A phenylalanine on a loop between two helices is the landmark of this site, with a proline and an aspartate just beyond it and a pair of tyrosines nearby at the end of the chain. The target is a secreted protein from Neisseria, possibly a single domain of it, and the binder is a helical minibinder of 86 residues. Every structure here, and every gain, loss or tie, is a computational estimate rather than a measurement.

Target sequence: MKKQLPILLLLAILPAAKAETHISYPREVAVFIEHAKDCAHFAGEFDPDLPQKEQRRIAAETQAACSTANKQYPKLIRTYRSNARISKVLRQYAHITDYY

Starting binder sequence: GPGFKPIVYEFVANQDDGEALRAPIADLRDYVAENADGVEDEAAEVRRRLDELEAAETPDDRQDALRLALKAGLEFFKAVRRLKRQ

Predicted complex (target, then binder):
């Protein structure tokens, strides 16, 4: 069994020191982005040919990520409305409510 | 109605109970009807697979039809996403 990194999110949030050089995202933004990416990637991970137990696990994990991200999104947009870089990255996930 | 992912979760949670599948089937039909513009071929495939699911007479046939309906639903969902430019 392998420790799961939130790796699907790291490449988008942590571009090699270079992409996140002298600016890092606040923790609440990084956590949101991790959940939003998990929510957005449901179609790439869910497979009806998997055993039912795996299907249930993936669906539950995705639904939890979508619910968390959707709850946080309005507050983050409001909090960071004056920060152009953070607002731009948050708006990449503006359609999270359309997915769940 | 619910978005696509909650509909799939209800299918997955109720895979073993044909009676419980009635609600997610209806929800998926509504989702397809609401989003079919521009993806009519994919919509037709979902509807055909749901018809087959509703017509299944044995647990094995229902499981097979359920799998195919979910695959068609995923293809429809991806086609809708491409149209909307996520």
């Amino acid at each position: 069994m392998k420790k799961q990194l939130p790796i699907l999110l790291l490449l988008a949030i942590l571009p090699a020191a270079k992409a996140e050089t002298h600016i890092s995202y606040p923790r609440e933004v990084a956590v949101f982005i991790e959940h939003a990416k998990d929510c957005a990637h449901f179609a790439g991970e869910f497979d009806p040919d998997l055993p039912q137990k795996e299907q249930r696990r993936i669906a539950a994990e995705t639904q939890a990520a979508c619910s968390t991200a959707n709850k946080q999104y309005p507050k983050l947009i409001r909090t960071y409305r004056s920060n152009a870089r953070i607002s731009k990255v948050l708006r990449q996930y503006a359609h999270i409510t359309d997915y769940y | 109605g619910p978005g696509f992912k909650p509909i799939v979760y209800e299918f997955v949670a109720n895979q073993d109970d044909g009676e419980a599948l009635r609600a997610p089937i209806a929800d998926l039909r509504d989702y397809v009807a609401e989003n079919a513009d521009g993806v009519e071929d994919e919509a037709a495939e979902v509807r055909r697979r749901l018809d087959e699911l509703e017509a299944a007479e044995t647990p094995d046939d229902r499981q097979d039809a359920l799998r195919l309906a979910l695959k068609a639903g995923l293809e429809f969902f991806k086609a809708v996403r491409r149209l909307k430019r996520q």

The binder's first helix lies against the target's Phe42, Phe46 and the helical stretch from Gln55 to Gln63, while its fourth helix covers the target loop carrying Phe46, Pro48 and Asp49. This starting design is the current lead until a mutant beats it, and all substitutions are in the binder.

We begin with Val12Gly, in the first helix. The valine packs against the target's Phe46, Gln55 and Arg56, and makes a backbone hydrogen bond to Arg56. In the prediction, Val12Gly appears to compromise binding, and the mutant has no reliable docked structure. Glycine probably leaves a gap beside Phe46, and it is also a poor helix former.

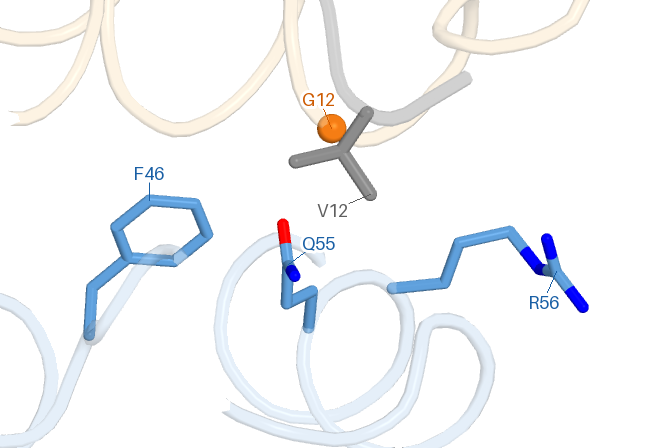
Val12Gly beside the target's Phe46, Gln55 and Arg56, with the old side chain in gray, the new one in orange and target residues in blue. Only one of the repeated predictions is pictured each time, with dashes for its possible hydrogen bonds; the description keeps to bonds found in a majority of the models.

Lys71Glu reverses a charge on the fourth helix, where the lysine rests on the target's Pro48 and forms a salt bridge with Asp49. The result is a large loss of predicted affinity. The complex cannot be modelled with confidence, but a carboxylate facing Asp49 would be expected to turn attraction into repulsion.

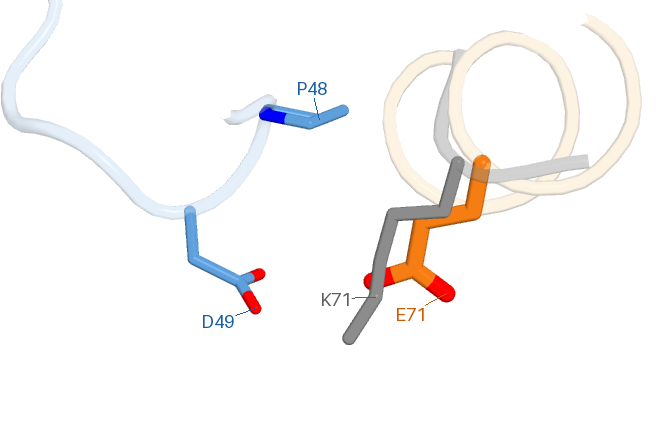
Lys71Glu with the target's Pro48 and Asp49.

Val12Ala comes together with Leu70Pro, shortening the valine that meets the target's Phe46, Gln55 and Arg56 and replacing a leucine that lies on its Pro48. Introducing the pair is predicted to lower binding sharply, and no trustworthy pose emerges. Proline could disrupt the fourth helix and alanine fills less space than valine, though their effects cannot be separated.

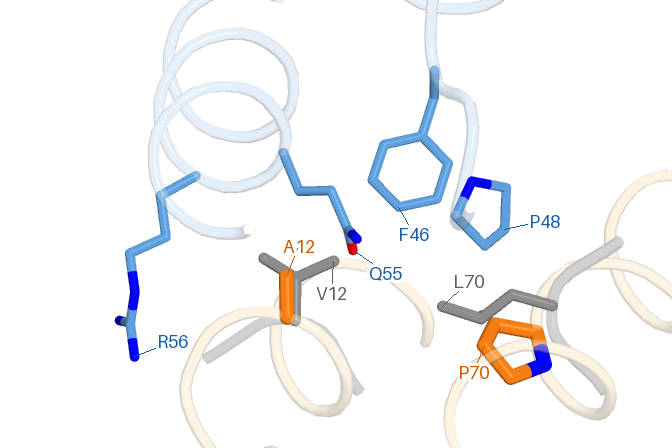
Val12Ala and Leu70Pro with the target's Phe46, Pro48, Gln55 and Arg56.

Phe4Leu is paired with Arg67Ile. The phenylalanine only grazes the target's Phe42 and Tyr99, whereas the arginine packs on Pro48 and pairs with Asp49. Predicted binding places this mutant far below the current lead, with its position on the target uncertain. The lost charge pair is the more obvious suspect, but Phe4Leu may contribute.

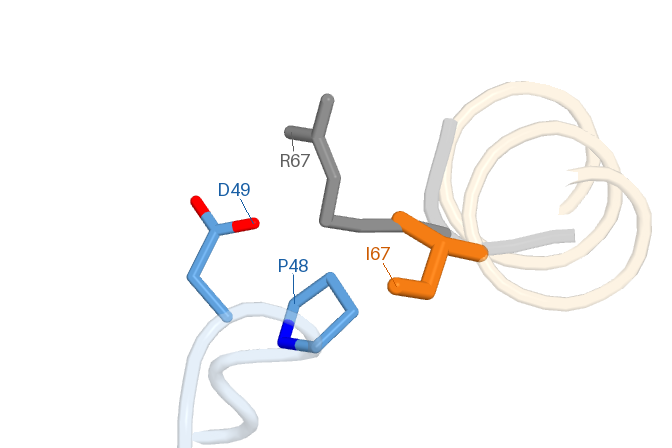
Arg67Ile with the target's Pro48 and Asp49.

Gln63Ala and Arg67Gln alter neighbouring turns of the fourth helix. The binder's Gln63 hydrogen bonds to the target's Gln52, and Arg67 again has Pro48 and Asp49 as partners. Evaluated together, the substitutions hurt predicted binding and give no dependable complex. Glutamine at 67 is polar but cannot form a salt bridge, so this too fits a need for positive charge near Asp49, although the hydrogen bond from 63 is removed as well.

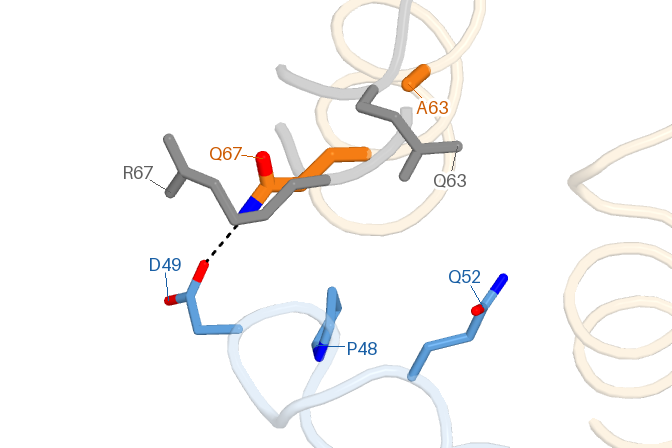
Arg67Gln and Gln63Ala with the target's Pro48, Asp49 and Gln52.

Next, Gln15Arg is combined with Arg81Lys. Gln15, in the loop after the first helix, packs on the target's Gln52 and hydrogen bonds to both Gln52 and Gln55, while Arg81 just brushes Ala43. The double change helps predicted binding, and the mutant becomes the current lead. Arg15 keeps the packing on Gln52 and the bond to Gln55, and Lys81 finds no consistent partner. These contacts do not explain the gain, and neither substitution can claim it alone.

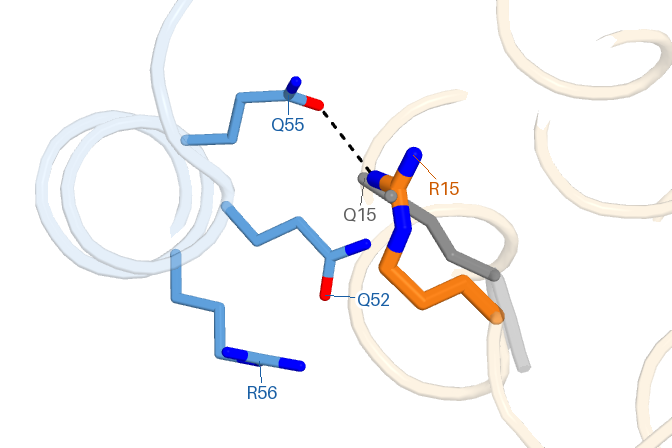
Gln15Arg with the target's Gln52, Gln55 and Arg56.

On this new background, Val12Gln puts an amide where the valine sits among the target's Phe46, Gln55, Arg56 and now Ala59. As modelled, it appears to weaken binding. The glutamine lies against Gln55 and hydrogen bonds to it, but gives up the other three contacts, and the binder's Arg15 loses its own bond to Gln55. Taken with the glycine result, this suggests that the spot suits a compact hydrophobic side chain.

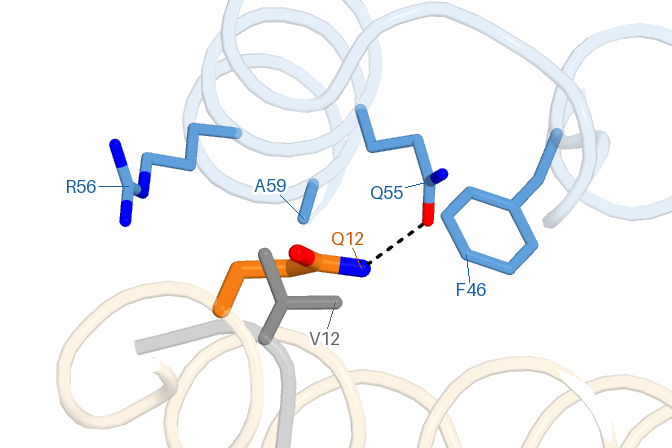
Val12Gln with the target's Phe46, Gln55, Arg56 and Ala59.

Asp16Lys and Phe77His change two residues that do little in the current lead: Asp16 only skims the target's Gln52, and Phe77 has no persistent contact. The variant shows a predicted loss of affinity. Lys16 engages nothing steadily, while His77 packs on the target's Tyr99, so the contacts offer no clear cause. One possibility is that a lysine is unwelcome near the target's Arg56, with which Asp16 paired in the starting design.

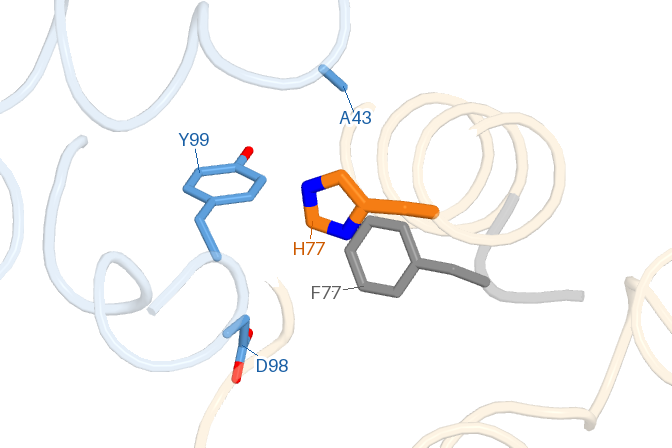
Phe77His with the target's Ala43, Asp98 and Tyr99.

Arg15Trp and Lys71Phe exchange two basic residues for aromatics. The arginine contacts the target's Gln52 and Gln55, and the lysine its Pro48 and Asp49. Introducing both is expected to reduce binding greatly, and the docking becomes unreliable. Phenylalanine cannot pair with Asp49, which echoes Lys71Glu, but a bulky tryptophan among the glutamines could also be responsible.

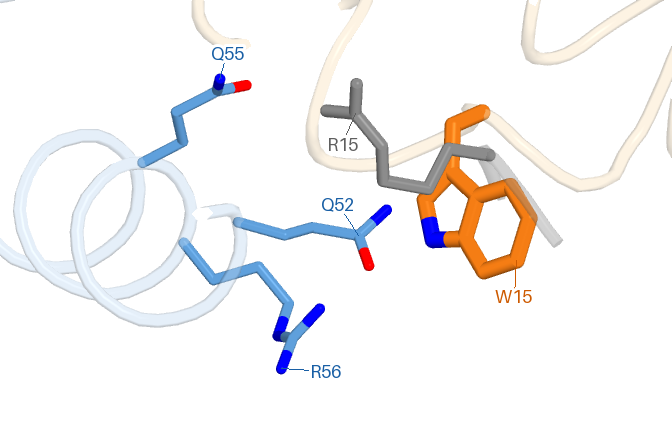
Arg15Trp with the target's Gln52, Gln55 and Arg56.

Arg15Glu alone reverses the charge of the residue that packs on the target's Gln52 and hydrogen bonds to Gln55. The prediction places it below the current lead. The glutamate stays on Gln52 and gains a salt bridge to the target's Arg56, but no longer bonds to Gln55. An exposed salt bridge often yields little once the loss of water is paid for, and here it seems a poor trade.

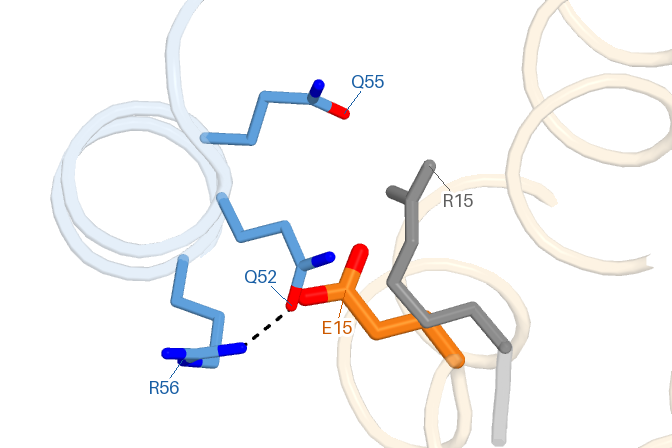
Arg15Glu with the target's Gln52, Gln55 and Arg56.

Gln63Met accompanies Leu70Gly. By now the binder's Gln63 makes only glancing contact with the target's Gln52, while Leu70 still rests on Pro48. On evaluation, the pair hurts predicted binding badly and leaves the binding mode unresolved. Glycine would uncover Pro48 and loosen the helix, a plausible cause, though the methionine is not tested separately.

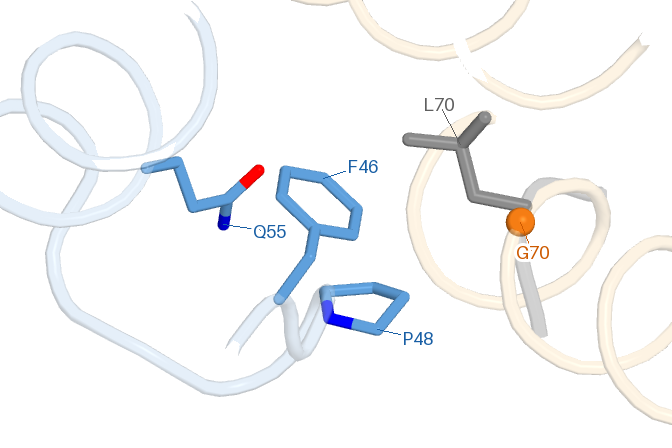
Leu70Gly, laid onto the earlier design's pose, with the target's Phe46, Pro48 and Gln55.

Leu70Tyr, by itself, enlarges that same side chain on the target's Pro48. The change is strongly detrimental to predicted binding, and no convincing complex is found. The space beside the loop probably fits leucine closely, with no room for a rigid ring and its hydroxyl.

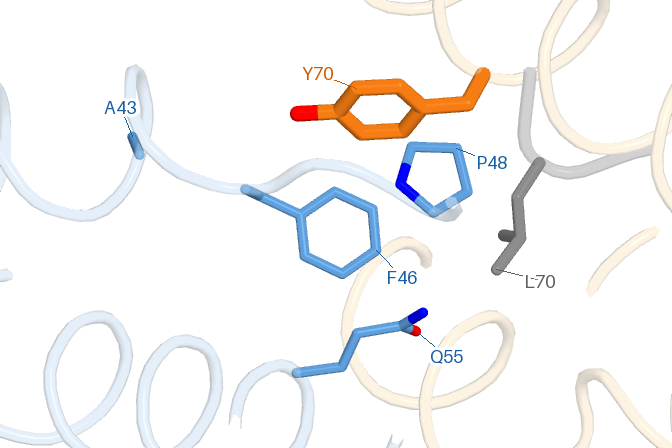
Leu70Tyr with the target's Ala43, Phe46, Pro48 and Gln55.

Gln63Glu adds a charge, with little change in shape, to the binder residue that grazes the target's Gln52. Computationally, it appears to be neutral and is not carried forward. The glutamate hydrogen bonds to Gln52, but at this peripheral position the bond presumably does little more than replace one to water.

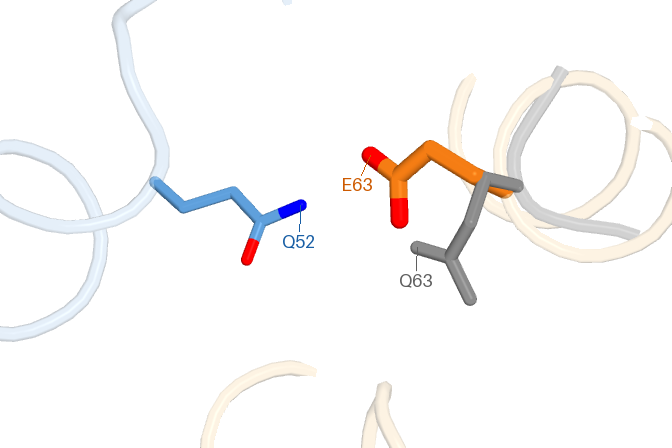
Gln63Glu with the target's Gln52.

Lys5Gln lies near the start of the first helix, where the lysine makes only faint contact with the target's Ala43 and Tyr99. It gives a large gain in predicted affinity and becomes the current lead. Gln5 hydrogen bonds to the backbone of the target's Ala59, packs on Thr62 and Tyr99, and makes a main-chain hydrogen bond with Tyr99. Elsewhere, the binder's Phe77 now packs on the target's Asp98, and its Lys84 forms a salt bridge with that aspartate. A neutral amide is easier to bury than a lysine, and it probably lets the target's tail settle against the binder.

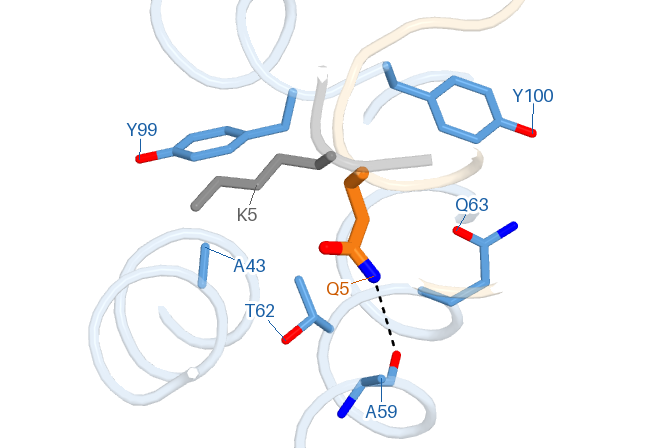
Lys5Gln with the target's Ala43, Ala59, Thr62, Gln63, Tyr99 and Tyr100.

Gln5Lys and Leu74Lys are then made together, undoing the glutamine that contacts the target's Ala59, Thr62 and Tyr99 and replacing a leucine that covers its Phe46 and Pro48. Introducing them is predicted to lower binding steeply. Lys5 lies against the target's Cys39, Phe42 and Tyr99, and Lys74 packs on Ala43 and bonds to the backbone of Ala43 and Phe46. The binder's Pro6 picks up the target's Tyr99, but its Tyr9 leaves Ala60 and its Phe77 leaves Asp98. The reversion at 5 could account for the drop, so the cost of a charge at 74 remains uncertain.

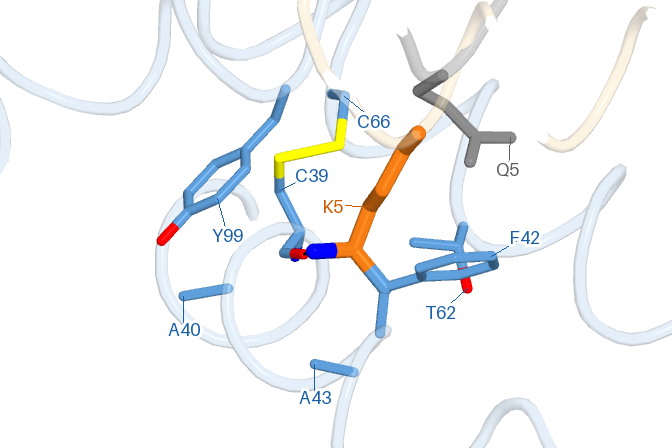
Gln5Lys with the target's Cys39, Phe42, Ala43, Thr62 and Tyr99.

Pro6Ala and Ala13Glu both fall in the first helix. The proline packs on the target's Tyr100, and the alanine has no regular partner. Predicted binding puts this mutant above the current lead, and both substitutions are kept. Ala6 and Glu13 merely brush the target's Gln63 and Arg56, respectively, and the real differences lie nearby. The binder's Phe4 and Gln5 now make main-chain hydrogen bonds with the target's Tyr100, and Gln5 trades its Tyr99 contacts for packing on Cys66, while Phe77 loses Asp98. Removing proline may let the backbone adjust, and Glu13 may complement Arg56, but their shares are unknown.

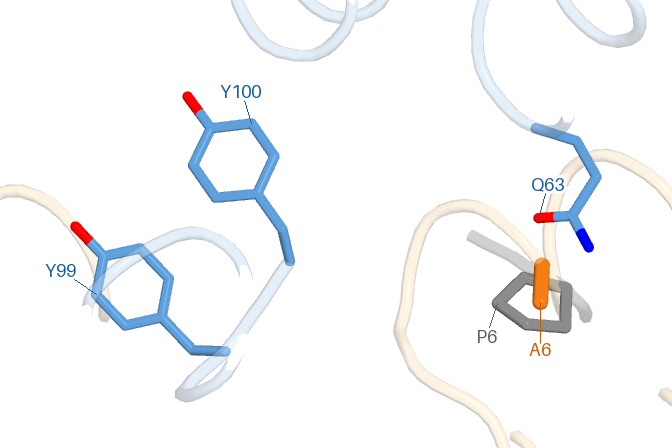
Pro6Ala with the target's Gln63, Tyr99 and Tyr100.

That mutant is the best overall, with a confidently modelled interface and predicted binding far better than the start. It carries Lys5Gln, Pro6Ala, Ala13Glu, Gln15Arg and Arg81Lys.

Final binder sequence: GPGFQAIVYEFVENRDDGEALRAPIADLRDYVAENADGVEDEAAEVRRRLDELEAAETPDDRQDALRLALKAGLEFFKAVKRLKRQ

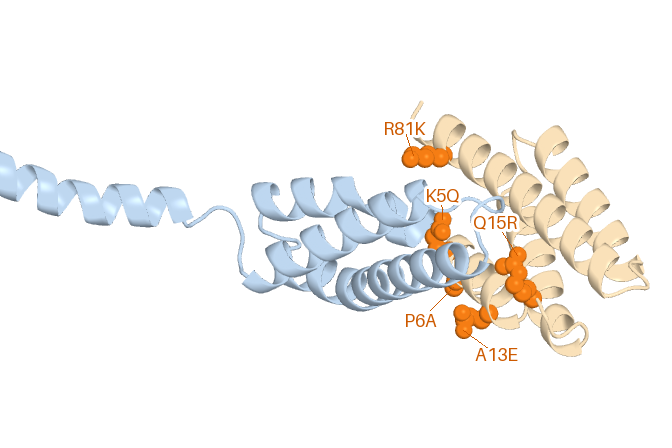
The whole final complex, with the target in pale blue, the binder in pale orange and the side chains that differ from the start as orange spheres.

The predictions favor a binder that covers the target's Phe46 and Pro48 with well-fitted aliphatic side chains: Val12 and Leu70, supported by Val8 and Leu74. They favor positive charge facing the target's Asp49, from Lys71 and probably Arg67, and a hydrogen bond donor at binder position 15 reaching the target's Gln55. The clearest gain comes from a neutral glutamine at position 5, beside the target's Thr62. In the final model, the backbone of binder residues 4 and 5 holds the target's Tyr100, while Phe77, Val80, Lys81 and Lys84 surround its Tyr99, and Lys84 pairs with its Asp98. The predictions argue against lysine at 5, glycine or glutamine at 12, glutamate at 15 or 71, and tyrosine at 70, with glycine and proline there also suspect. A new polar contact is not favored when it costs existing packing.